# Reshaping an antibody's interface with a copper chaperone

Our starting design was an antibody Fv that sat across the strands and neighbouring loops of a copper chaperone from Cytophagales.

Target: MKIIKFKTNIESEEALTKVASYLDKEESISRWHVDTESKDKLLSVSGTDLDPHRIENVVQQAGYKAEIIRVVGIGGKDL

Starting design: VH: QITLKESGPTLVKPTQTLTLTCTFSGFSLSTDDVFVSWIRQPPGKALEWLALIDEDNLIINNPSLKSRLTVTKDTSKNQVVLTMTNMDPVDTATYYCARSYGSAGFDYWGQGTLVTVSS VL: DIQMTQSPSSLSTSVGDRVTITCRASQGIGKYLAWYQQKPGKAPKLLIYEASKLQSGVASRFSGSGSGTDFTFTISSLQPEDVATYFCQQVYGEPLTFGQGTKLEIK

Backbone model:
């Protein structure tokens, strides 16, 4: 299982609602979370066959930006 | 010295909600990149992973239990909390919290707490 | 779910003997496997991570090997203090899953 971290501009409840309508349709995504209180508005995404470029594109289709910053395993180790 | 300690009730009735708290010492949930998991073990049976919370508050639940589980983190108290709804006698087990950090295994475990679900 | 199957379920052998325990995953997990020792009334103790890496402070008689679906845990020379139940765990897929355990006893 991978957890991918993205820096985003998803900072409001309106932004979350829009992004959720796109991310919730992705079958490869098991869980996702945006920490809107963090500086980087970190998006965390879990799954086993994730494509970071696909996730960046899906967030862009929702009208926001995501930039991959790291990929981690279940134990918090970078992959 | 890193330690984890589970606290909460040891006896609950069927249908009640269980709340367990894991308290960390010697390690900071606010500044260190750790995952915290909850794991249970029914008497004489295999370990079952319940859920984890990562450093950025992503929560991953065991799908068989996901509607019953809530995990929260309180970094100011250095605590992680498990809430499990609608307890049943089959949920009788020792409940552990454990961390993972820089490795692919759980390197520190709490001592565990036995929770009995009985009328 | 990725099922982890251990063999044997129990084992009785003599001090000084070589012990071998196997763990099979129902699908490929790379090297995302850990081994634990658990004594009665105690939490599990991590021995091996990433299939073959020895955890700090763990005796060198413990070792692990394998990748993909087939994994082996070895105690090179059994000591009296090694009486315990041993578990494998995969950390590749969601949910994380454990083997059913192997109970090790001394004759």
């Amino acid at each position: 299982m991978k957890i991918i971290k993205f820096k985003t501009n998803i900072e409001s409840e309106e932004a979350l609602t829009k992004v959720a309508s796109y991310l919730d349709k992705e079958e490869s995504i098991s869980r996702w979370h945006v920490d809107t209180e963090s500086k980087d508005k970190l998006l965390s995404v879990s799954g086993t066959d994730l494509d970071p470029h696909r996730i960046e594109n899906v967030v862009q289709q929702a009208g926001y930006k995501a930039e991959i910053i790291r990929v981690v395993g279940i134990g918090g180790k970078d992959l | 010295q890193i330690t984890l300690k589970e606290s909460g009730p040891t006896l609950v009735k069927p249908t009640q909600t269980l709340t367990l708290t894991c308290t960390f010492s010697g390690f900071s949930l606010s500044t260190d990149d750790v995952f915290v998991s909850w794991i249970r073990q029914p008497p004489g049976k295999a370990l079952e992973w319940l859920a984890l919370i990562d450093e950025d508050n992503l929560i991953i639940n065991n799908p068989s239990l996901k509607s019953r589980l809530t995990v929260t983190k309180d970094t100011s108290k250095n605590q992680v909390v498990l809430t499990m709804t609608n307890m049943d006698p089959v949920d009788t087990a020792t409940y552990y919290c454990a961390r993972s950090y820089g490795s692919a295994g759980f390197d520190y475990w709490g001592q565990g707490t036995l929770v009995t679900v009985s009328s | 779910d990725i099922q982890m199957t251990q063999s044997p379920s129990s084992l009785s052998t003599s001090v000084g003997d070589r012990v071998t325990i196997t763990c099979r995953a129902s699908q490929g997990i790379g090297k995302y496997l850990a081994w634990y020792q658990q004594k009665p009334g105690k939490a599990p103790k991590l021995l091996i991570y990433e299939a073959s890496k020895l955890q700090s402070g763990v005796a060198s008689r413990f070792s692990g090997s394998g990748s993909g679906t087939d994994f082996t845990f070895t105690i090179s020379s059994l000591q009296p203090e090694d009486v315990a139940t041993y578990f494998c765990q995969q950390v590749y897929g969601e949910p994380l899953t454990f083997g059913q355990g192997t109970k090790l006893e001394i004759k």

Every structure and binding effect here was predicted by computation, and none was measured. Numbering ran sequentially along each chain, without an antibody scheme.

The heavy-chain CDR-H2 loop laid Leu58 and Ile60 against the strands, while its acidic residues paired with target Lys5 and Arg70. Heavy-chain Phe35 and light-chain Val91 and Leu96 gathered around target Ile74, and CDR-L3 met the target's N-terminus. Each step was compared with the incumbent, the best design so far.

## Heavy-chain D56E + L58T + S100T

Asp56 had formed a salt bridge with target Lys5, Leu58 had rested on target Ile3, Arg31, Trp32 and Ser44, and Ser100 in CDR-H3 had grazed target Ile74 and Gly75. With all three swapped, predicted binding was weaker, so the starting design stayed.

Glu56 reached target Arg70 as well as Lys5, but heavy-chain Glu55 lost its own bridge to that arginine. Thr100 met target Ile74, while Thr58 gained hydrogen bonds and left target Arg31 and Trp32. Reduced strand coverage may have hurt, although no swap was isolated.

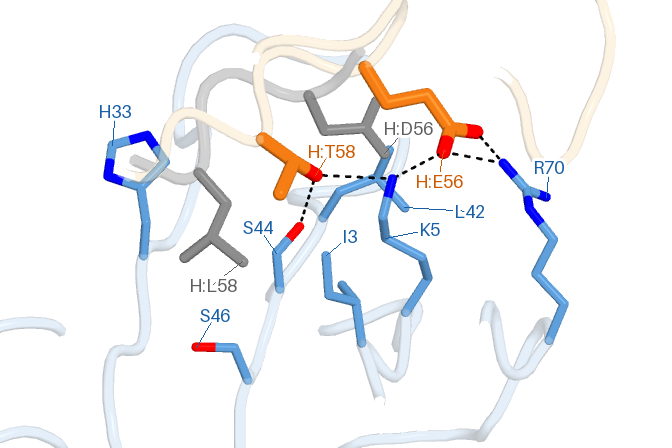
Heavy-chain L58T + D56E, with old side chains gray, new ones orange, and target residues including Lys5, Ser44 and Arg70 blue. Here and below, any dashes link polar atoms that lie close in one sampled model; a bond that most other predictions lack is treated as absent in the text.

## Light-chain Y92R

Tyr92 in CDR-L3 had shared a backbone hydrogen bond with target Met1. Arginine there was inferior by the score and was dropped.

It kept that bond, leaned on target Thr48 and formed a salt bridge with target Asp49. These apparent gains did not explain the result.

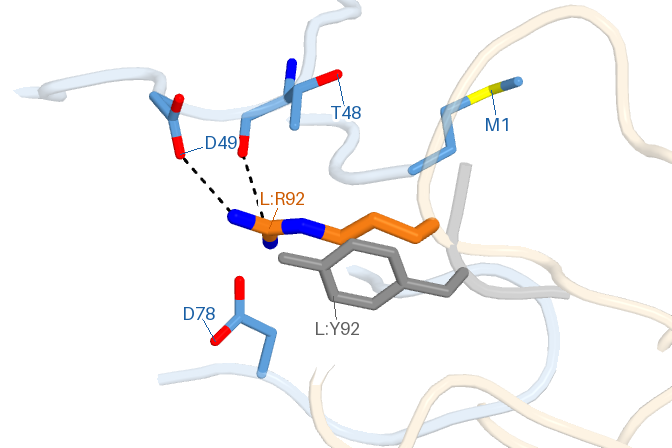
Light-chain Y92R beside target Met1, Thr48 and Asp49.

## Heavy-chain E55M

Glu55 in CDR-H2 had paired with target Arg70. Methionine made predicted binding stronger, giving us a new incumbent.

Met55 settled against target Gly76, and heavy-chain Leu58 picked up target His33. Nonpolar packing may have been worth more than this salt bridge, particularly since heavy-chain Asp33 also paired with the arginine.

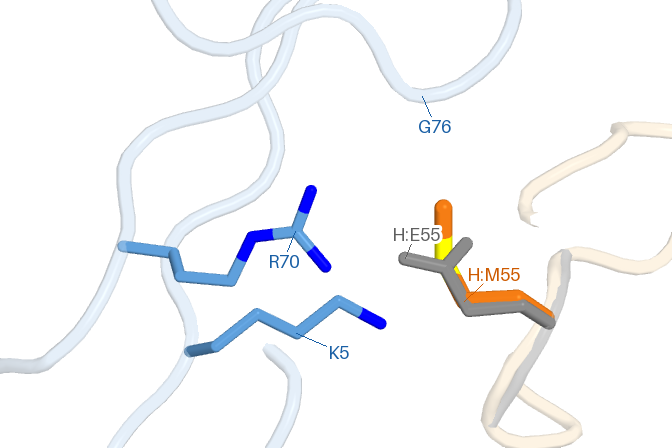
Heavy-chain E55M with target Lys5, Arg70 and Gly76.

## Heavy-chain M55K

That methionine, lying against target Gly76, next became lysine. The variant was far inferior by the score, and Met55 stayed.

Lys55 put a positive charge near target Arg70, and heavy-chain Leu58 lost target Arg31, Trp32 and His33. Repulsion probably disturbed the seating of the loop.

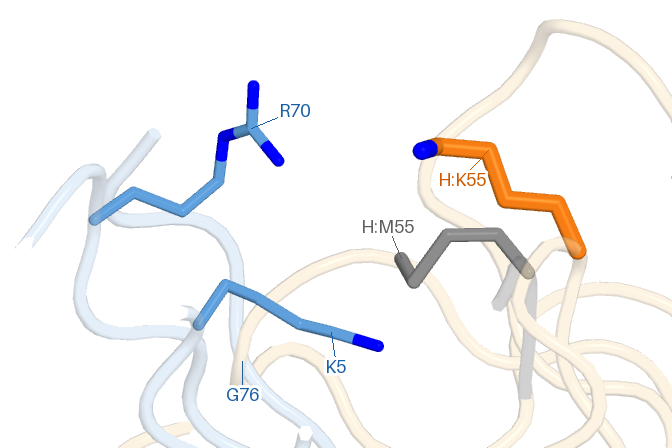
Heavy-chain M55K with target Lys5, Arg70 and Gly76.

## Heavy-chain D33Y + D56E + L58A

Asp33 in CDR-H1 had bridged to target Arg70 and Asp56 to target Lys5, while Leu58 had covered the strands. Predicted binding became far weaker, and the incumbent held.

The variant could not be placed reliably on the target, so its contacts were unknown. Removing a charge partner and much of a hydrophobic side chain together was a plausible cause.

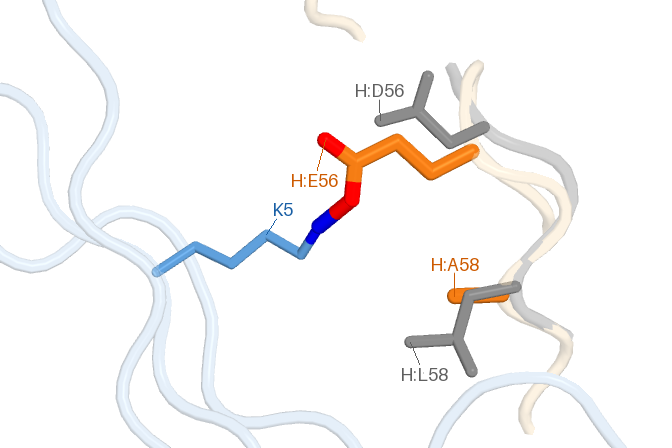
Heavy-chain L58A + D56E near target Lys5, with the old binder laid onto the new pose.

## Heavy-chain D33E

This swap lengthened Asp33, the partner of target Arg70, by one methylene group. By the score it was inferior, so aspartate remained.

Glu33 made the same salt bridge, leaving no explanation in the contacts. The longer, more flexible side chain may have cost more to hold in place.

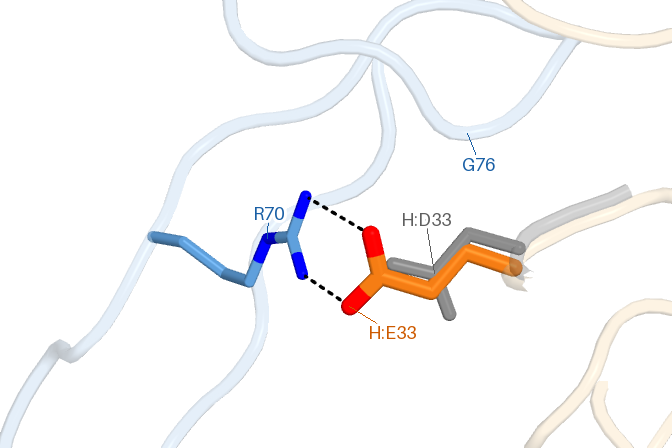
Heavy-chain D33E beside target Arg70 and Gly76.

## Heavy-chain L58F

Leu58 had lain across target Ile3, Arg31, Trp32, His33 and Ser44. Phenylalanine proved superior by the score and was carried forward.

The ring kept those neighbours and added target Ser46, while the backbone of heavy-chain Ile59 gained a hydrogen bond to target Arg31. A broad, flat side chain probably covered this face of the strands more fully. That fitted the earlier setbacks with threonine and alanine, though both had come with other swaps.

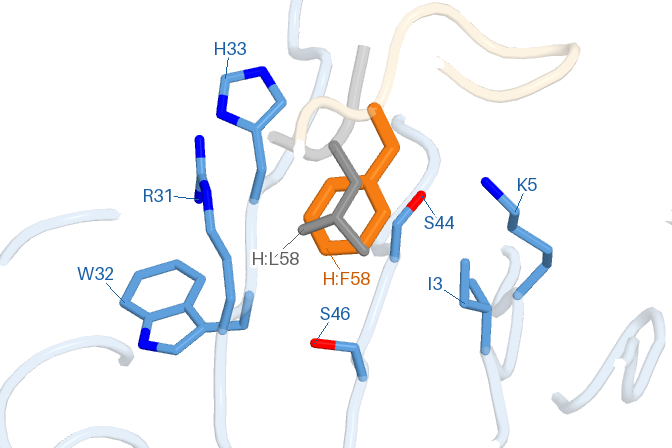
Heavy-chain L58F among target Ile3, Arg31, Trp32, His33, Ser44 and Ser46.

## Light-chain Y32E + V91L + Y92R

Tyr32 in CDR-L1 had only brushed target Met1 and Lys2. Val91 and Tyr92 had both made backbone bonds to target Met1, and had touched target Ile74 and Thr48 respectively. Together the swaps gave stronger predicted binding, and all three entered the incumbent.

Glu32 now hydrogen-bonded to the backbone of target Met1, Leu91 preserved valine's contacts, and Arg92 paired with target Asp49. Because Y92R alone had been unfavourable earlier, the gain may have come from the other swaps or from the changed surroundings.

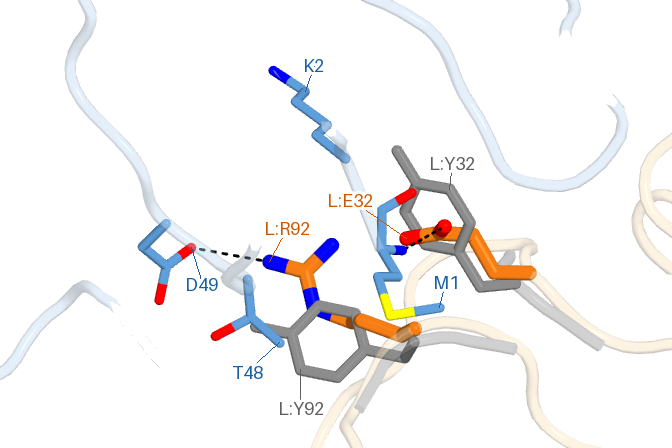
Light-chain Y92R + Y32E with target Met1, Lys2, Thr48 and Asp49.

## Heavy-chain S30D + F35A + A104L

In CDR-H1, Ser30 had lacked a steady partner, whereas Phe35 had pressed against target Ile3, Ile74, Gly75 and Gly76. Ala104 in CDR-H3 had skimmed target Ile74. The combination was far inferior by the score and was discarded.

None of the new residues held a lasting contact, and heavy-chain Ser100 lost its bond to target Gly75. Removing the ring that spanned strand and loop was the likeliest cause, though it was not tested alone.

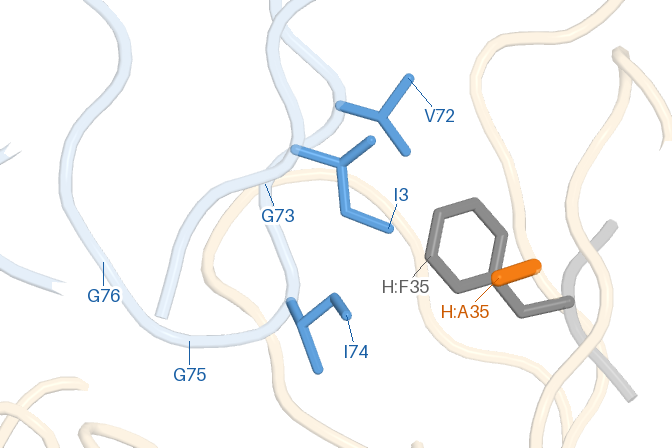
Heavy-chain F35A with target Ile3 and the stretch from Val72 to Gly76.

## Heavy-chain A104V

Ala104, at the fringe of target Ile74, was then swapped by itself. Predicted binding was essentially unchanged, and alanine stayed.

Valine found no steady partner, suggesting that a little extra bulk here had nothing to grip.

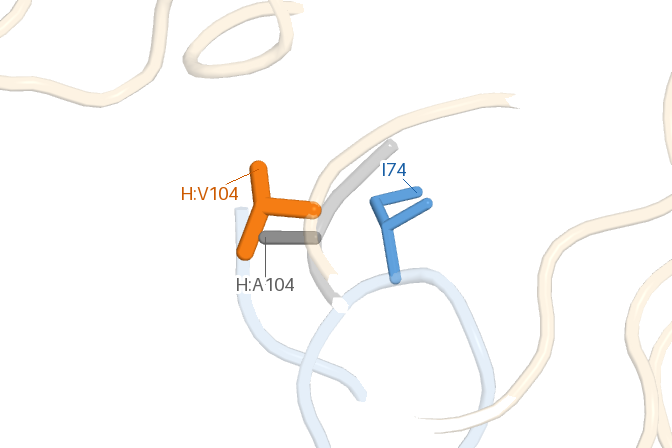
Heavy-chain A104V near target Ile74.

## Heavy-chain D56K + G102N and light-chain E32L

Heavy-chain Asp56 had paired with target Lys5 and touched target Leu42. Heavy-chain Gly102 had bonded to the backbone of target Gly75, and light-chain Glu32 to that of target Met1. Far weaker predicted binding left the incumbent in place.

The pose shifted. Lys56 paired with target Asp35, Asn102 had no stable contact, and Leu32 lay against target Gly76. Reversing the charge beside target Lys5 may have driven the move, but the lost hydrogen bonds could also have contributed.

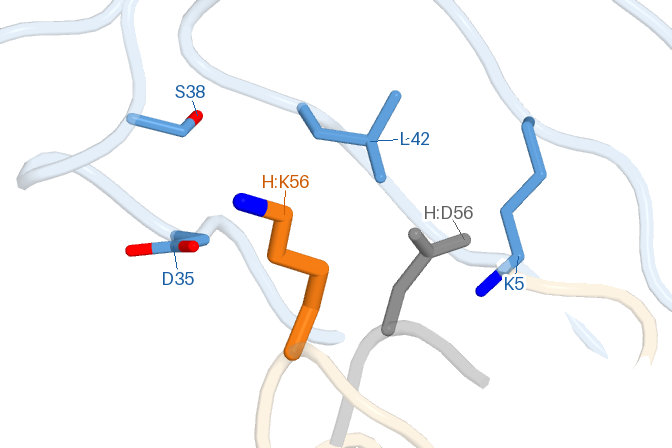
Heavy-chain D56K with target Lys5, Asp35, Ser38 and Leu42.

## Light-chain G93L

Gly93 in CDR-L3 had made glancing contact with target Thr48. Leucine came out about level by the score and was not adopted.

It packed against that threonine, but heavy-chain Ile60 lost its packing with target Ser46, as did light-chain Glu94 with target Met1. Gain and losses may have cancelled.

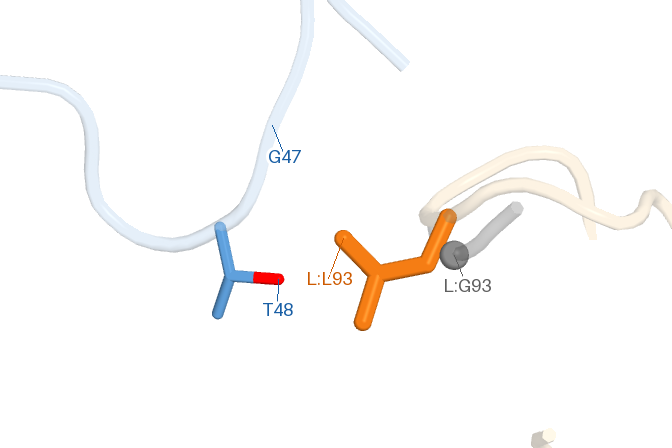
Light-chain G93L beside target Gly47 and Thr48.

## Heavy-chain D56I + S100M + A104M

Asp56 had bridged to target Lys5, Ser100 had bonded to the backbone of target Gly75, and Ala104 had scarcely reached target Ile74. With three hydrophobic replacements, predicted binding was weaker, and none was kept.

Ile56 still touched target Lys5 and Leu42 but could not pair charges. Met100 traded its hydrogen bond for packing against target Ile74, and Met104 found no steady partner. Nonpolar contact apparently did not repay the polar bonds, and heavy-chain Phe35 also slipped off target Gly75 and Gly76.

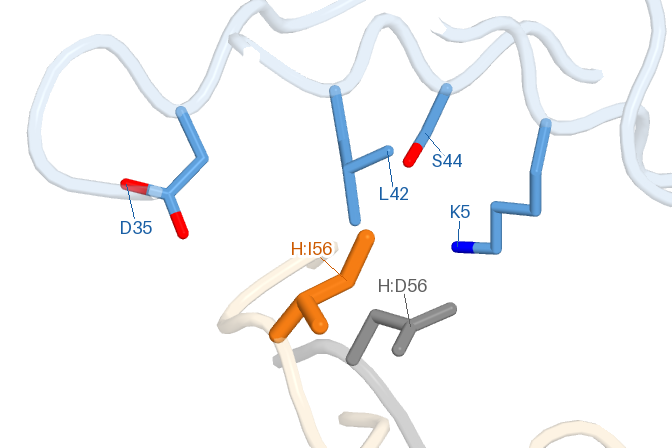
Heavy-chain D56I with target Lys5, Asp35, Leu42 and Ser44.

## Heavy-chain I60T

Ile60 in CDR-H2 had rested on target Ile3 and Ser46. The threonine version was inferior by the score, so isoleucine remained.

Thr60 hydrogen-bonded to target Ser46 but left target Ile3, and light-chain Glu50 lost its bridge to target Lys77. Hydrophobic contact seemed to matter more here than a new bond, which had to compete with water.

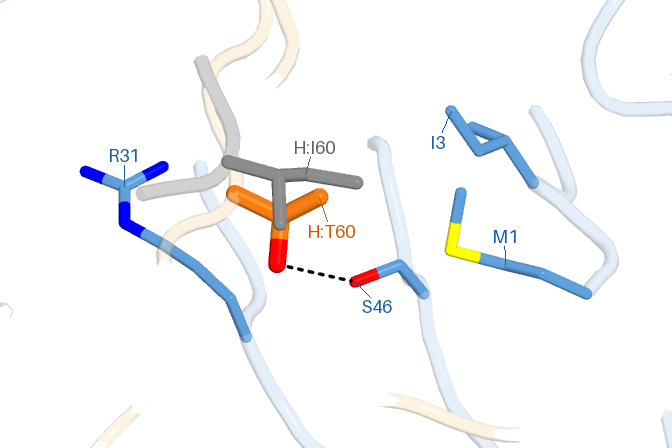
Heavy-chain I60T among target Met1, Ile3, Arg31 and Ser46.

## Heavy-chain L52M and light-chain G93T + E94N

Heavy-chain Leu52 had grazed target Met1, and light-chain Gly93 target Thr48. Light-chain Glu94 had lain against target Met1 while bonding to target Ser46 and the backbone of Gly47. Predicted binding turned far weaker, and the incumbent stood.

Met52 packed against target Met1 and Ile74, and Thr93 against target Thr48, but Asn94 retained only a faint contact with target Met1. The shorter, neutral side chain probably could not sustain glutamate's hydrogen bonds. Heavy-chain Phe35 also lost target Gly75 and Gly76, so the blame remained uncertain.

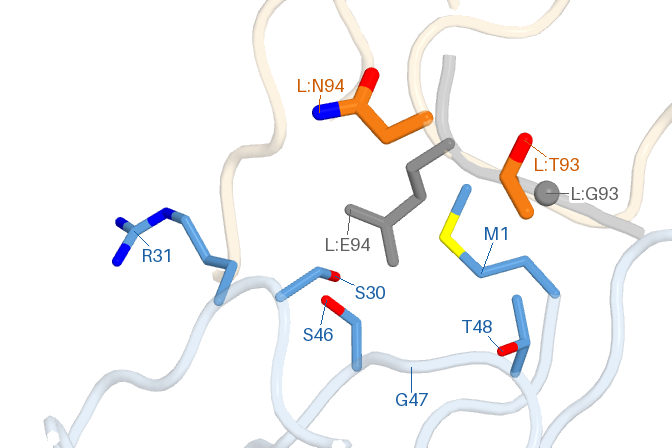
Light-chain E94N + G93T with target Met1, Ser46, Gly47 and Thr48.

## Light-chain R92Y

Arg92, which had bonded to the backbone of target Met1 and paired with target Asp49, returned to tyrosine. The score hardly moved, and arginine stayed.

Tyr92 kept the backbone bond, touched target Thr48 and hydrogen-bonded to target Asp49. The salt bridge therefore seemed dispensable, pointing to light-chain Y32E, V91L or both as the source of the earlier gain.

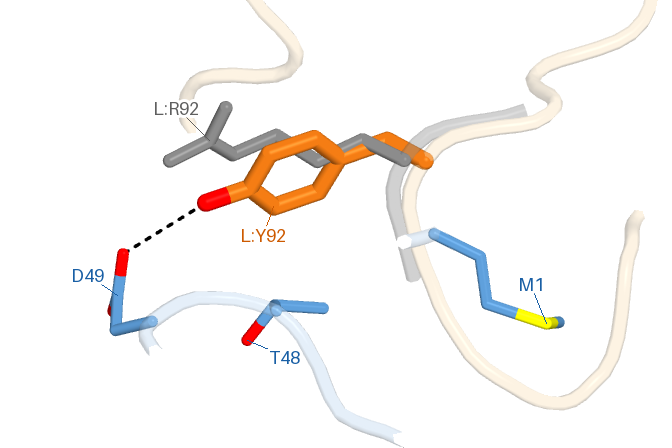
Light-chain R92Y beside target Met1, Thr48 and Asp49.

## The resulting design and what the predictions favored

The best design carried heavy-chain E55M + L58F and light-chain Y32E + V91L + Y92R. Its predicted binding was far stronger than that of the start, and its interface was modelled with confidence.

Final design: VH: QITLKESGPTLVKPTQTLTLTCTFSGFSLSTDDVFVSWIRQPPGKALEWLALIDMDNFIINNPSLKSRLTVTKDTSKNQVVLTMTNMDPVDTATYYCARSYGSAGFDYWGQGTLVTVSS VL: DIQMTQSPSSLSTSVGDRVTITCRASQGIGKELAWYQQKPGKAPKLLIYEASKLQSGVASRFSGSGSGTDFTFTISSLQPEDVATYFCQQLRGEPLTFGQGTKLEIK

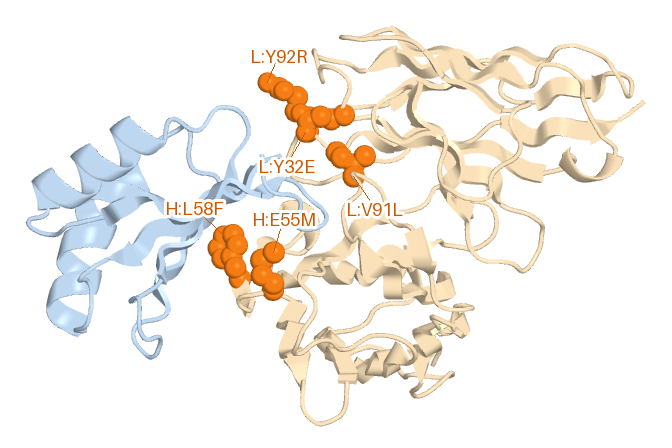
The whole final complex, with the target pale blue, the binder pale orange and side chains that differ from the start as orange spheres.

The predictions favored a hydrophobic centre on the heavy chain: a broad aromatic at 58 over the strands, isoleucine at 60 against target Ile3, and probably the Phe35 ring against the target's Ile74 loop. Around it they favored short acids, with heavy-chain Asp33 facing target Arg70, and heavy-chain Asp56 and the untested Asp54 facing target Lys5. At heavy-chain 55, methionine was preferred to either charged residue tried.

Hydrogen bonds appeared to secure the edges, though that evidence came from combined swaps. Heavy-chain Ser100 and Gly102 held target Gly75, light-chain Glu32 held target Met1, and light-chain Glu94 held target Ser46 and Gly47.

The predictions argued against positive charge near target Lys5 or Arg70, and against shrinking the central hydrophobic residues. Extra bulk at heavy-chain 104 or light-chain 93 brought no benefit, and a new salt bridge alone was no guarantee of stronger predicted binding.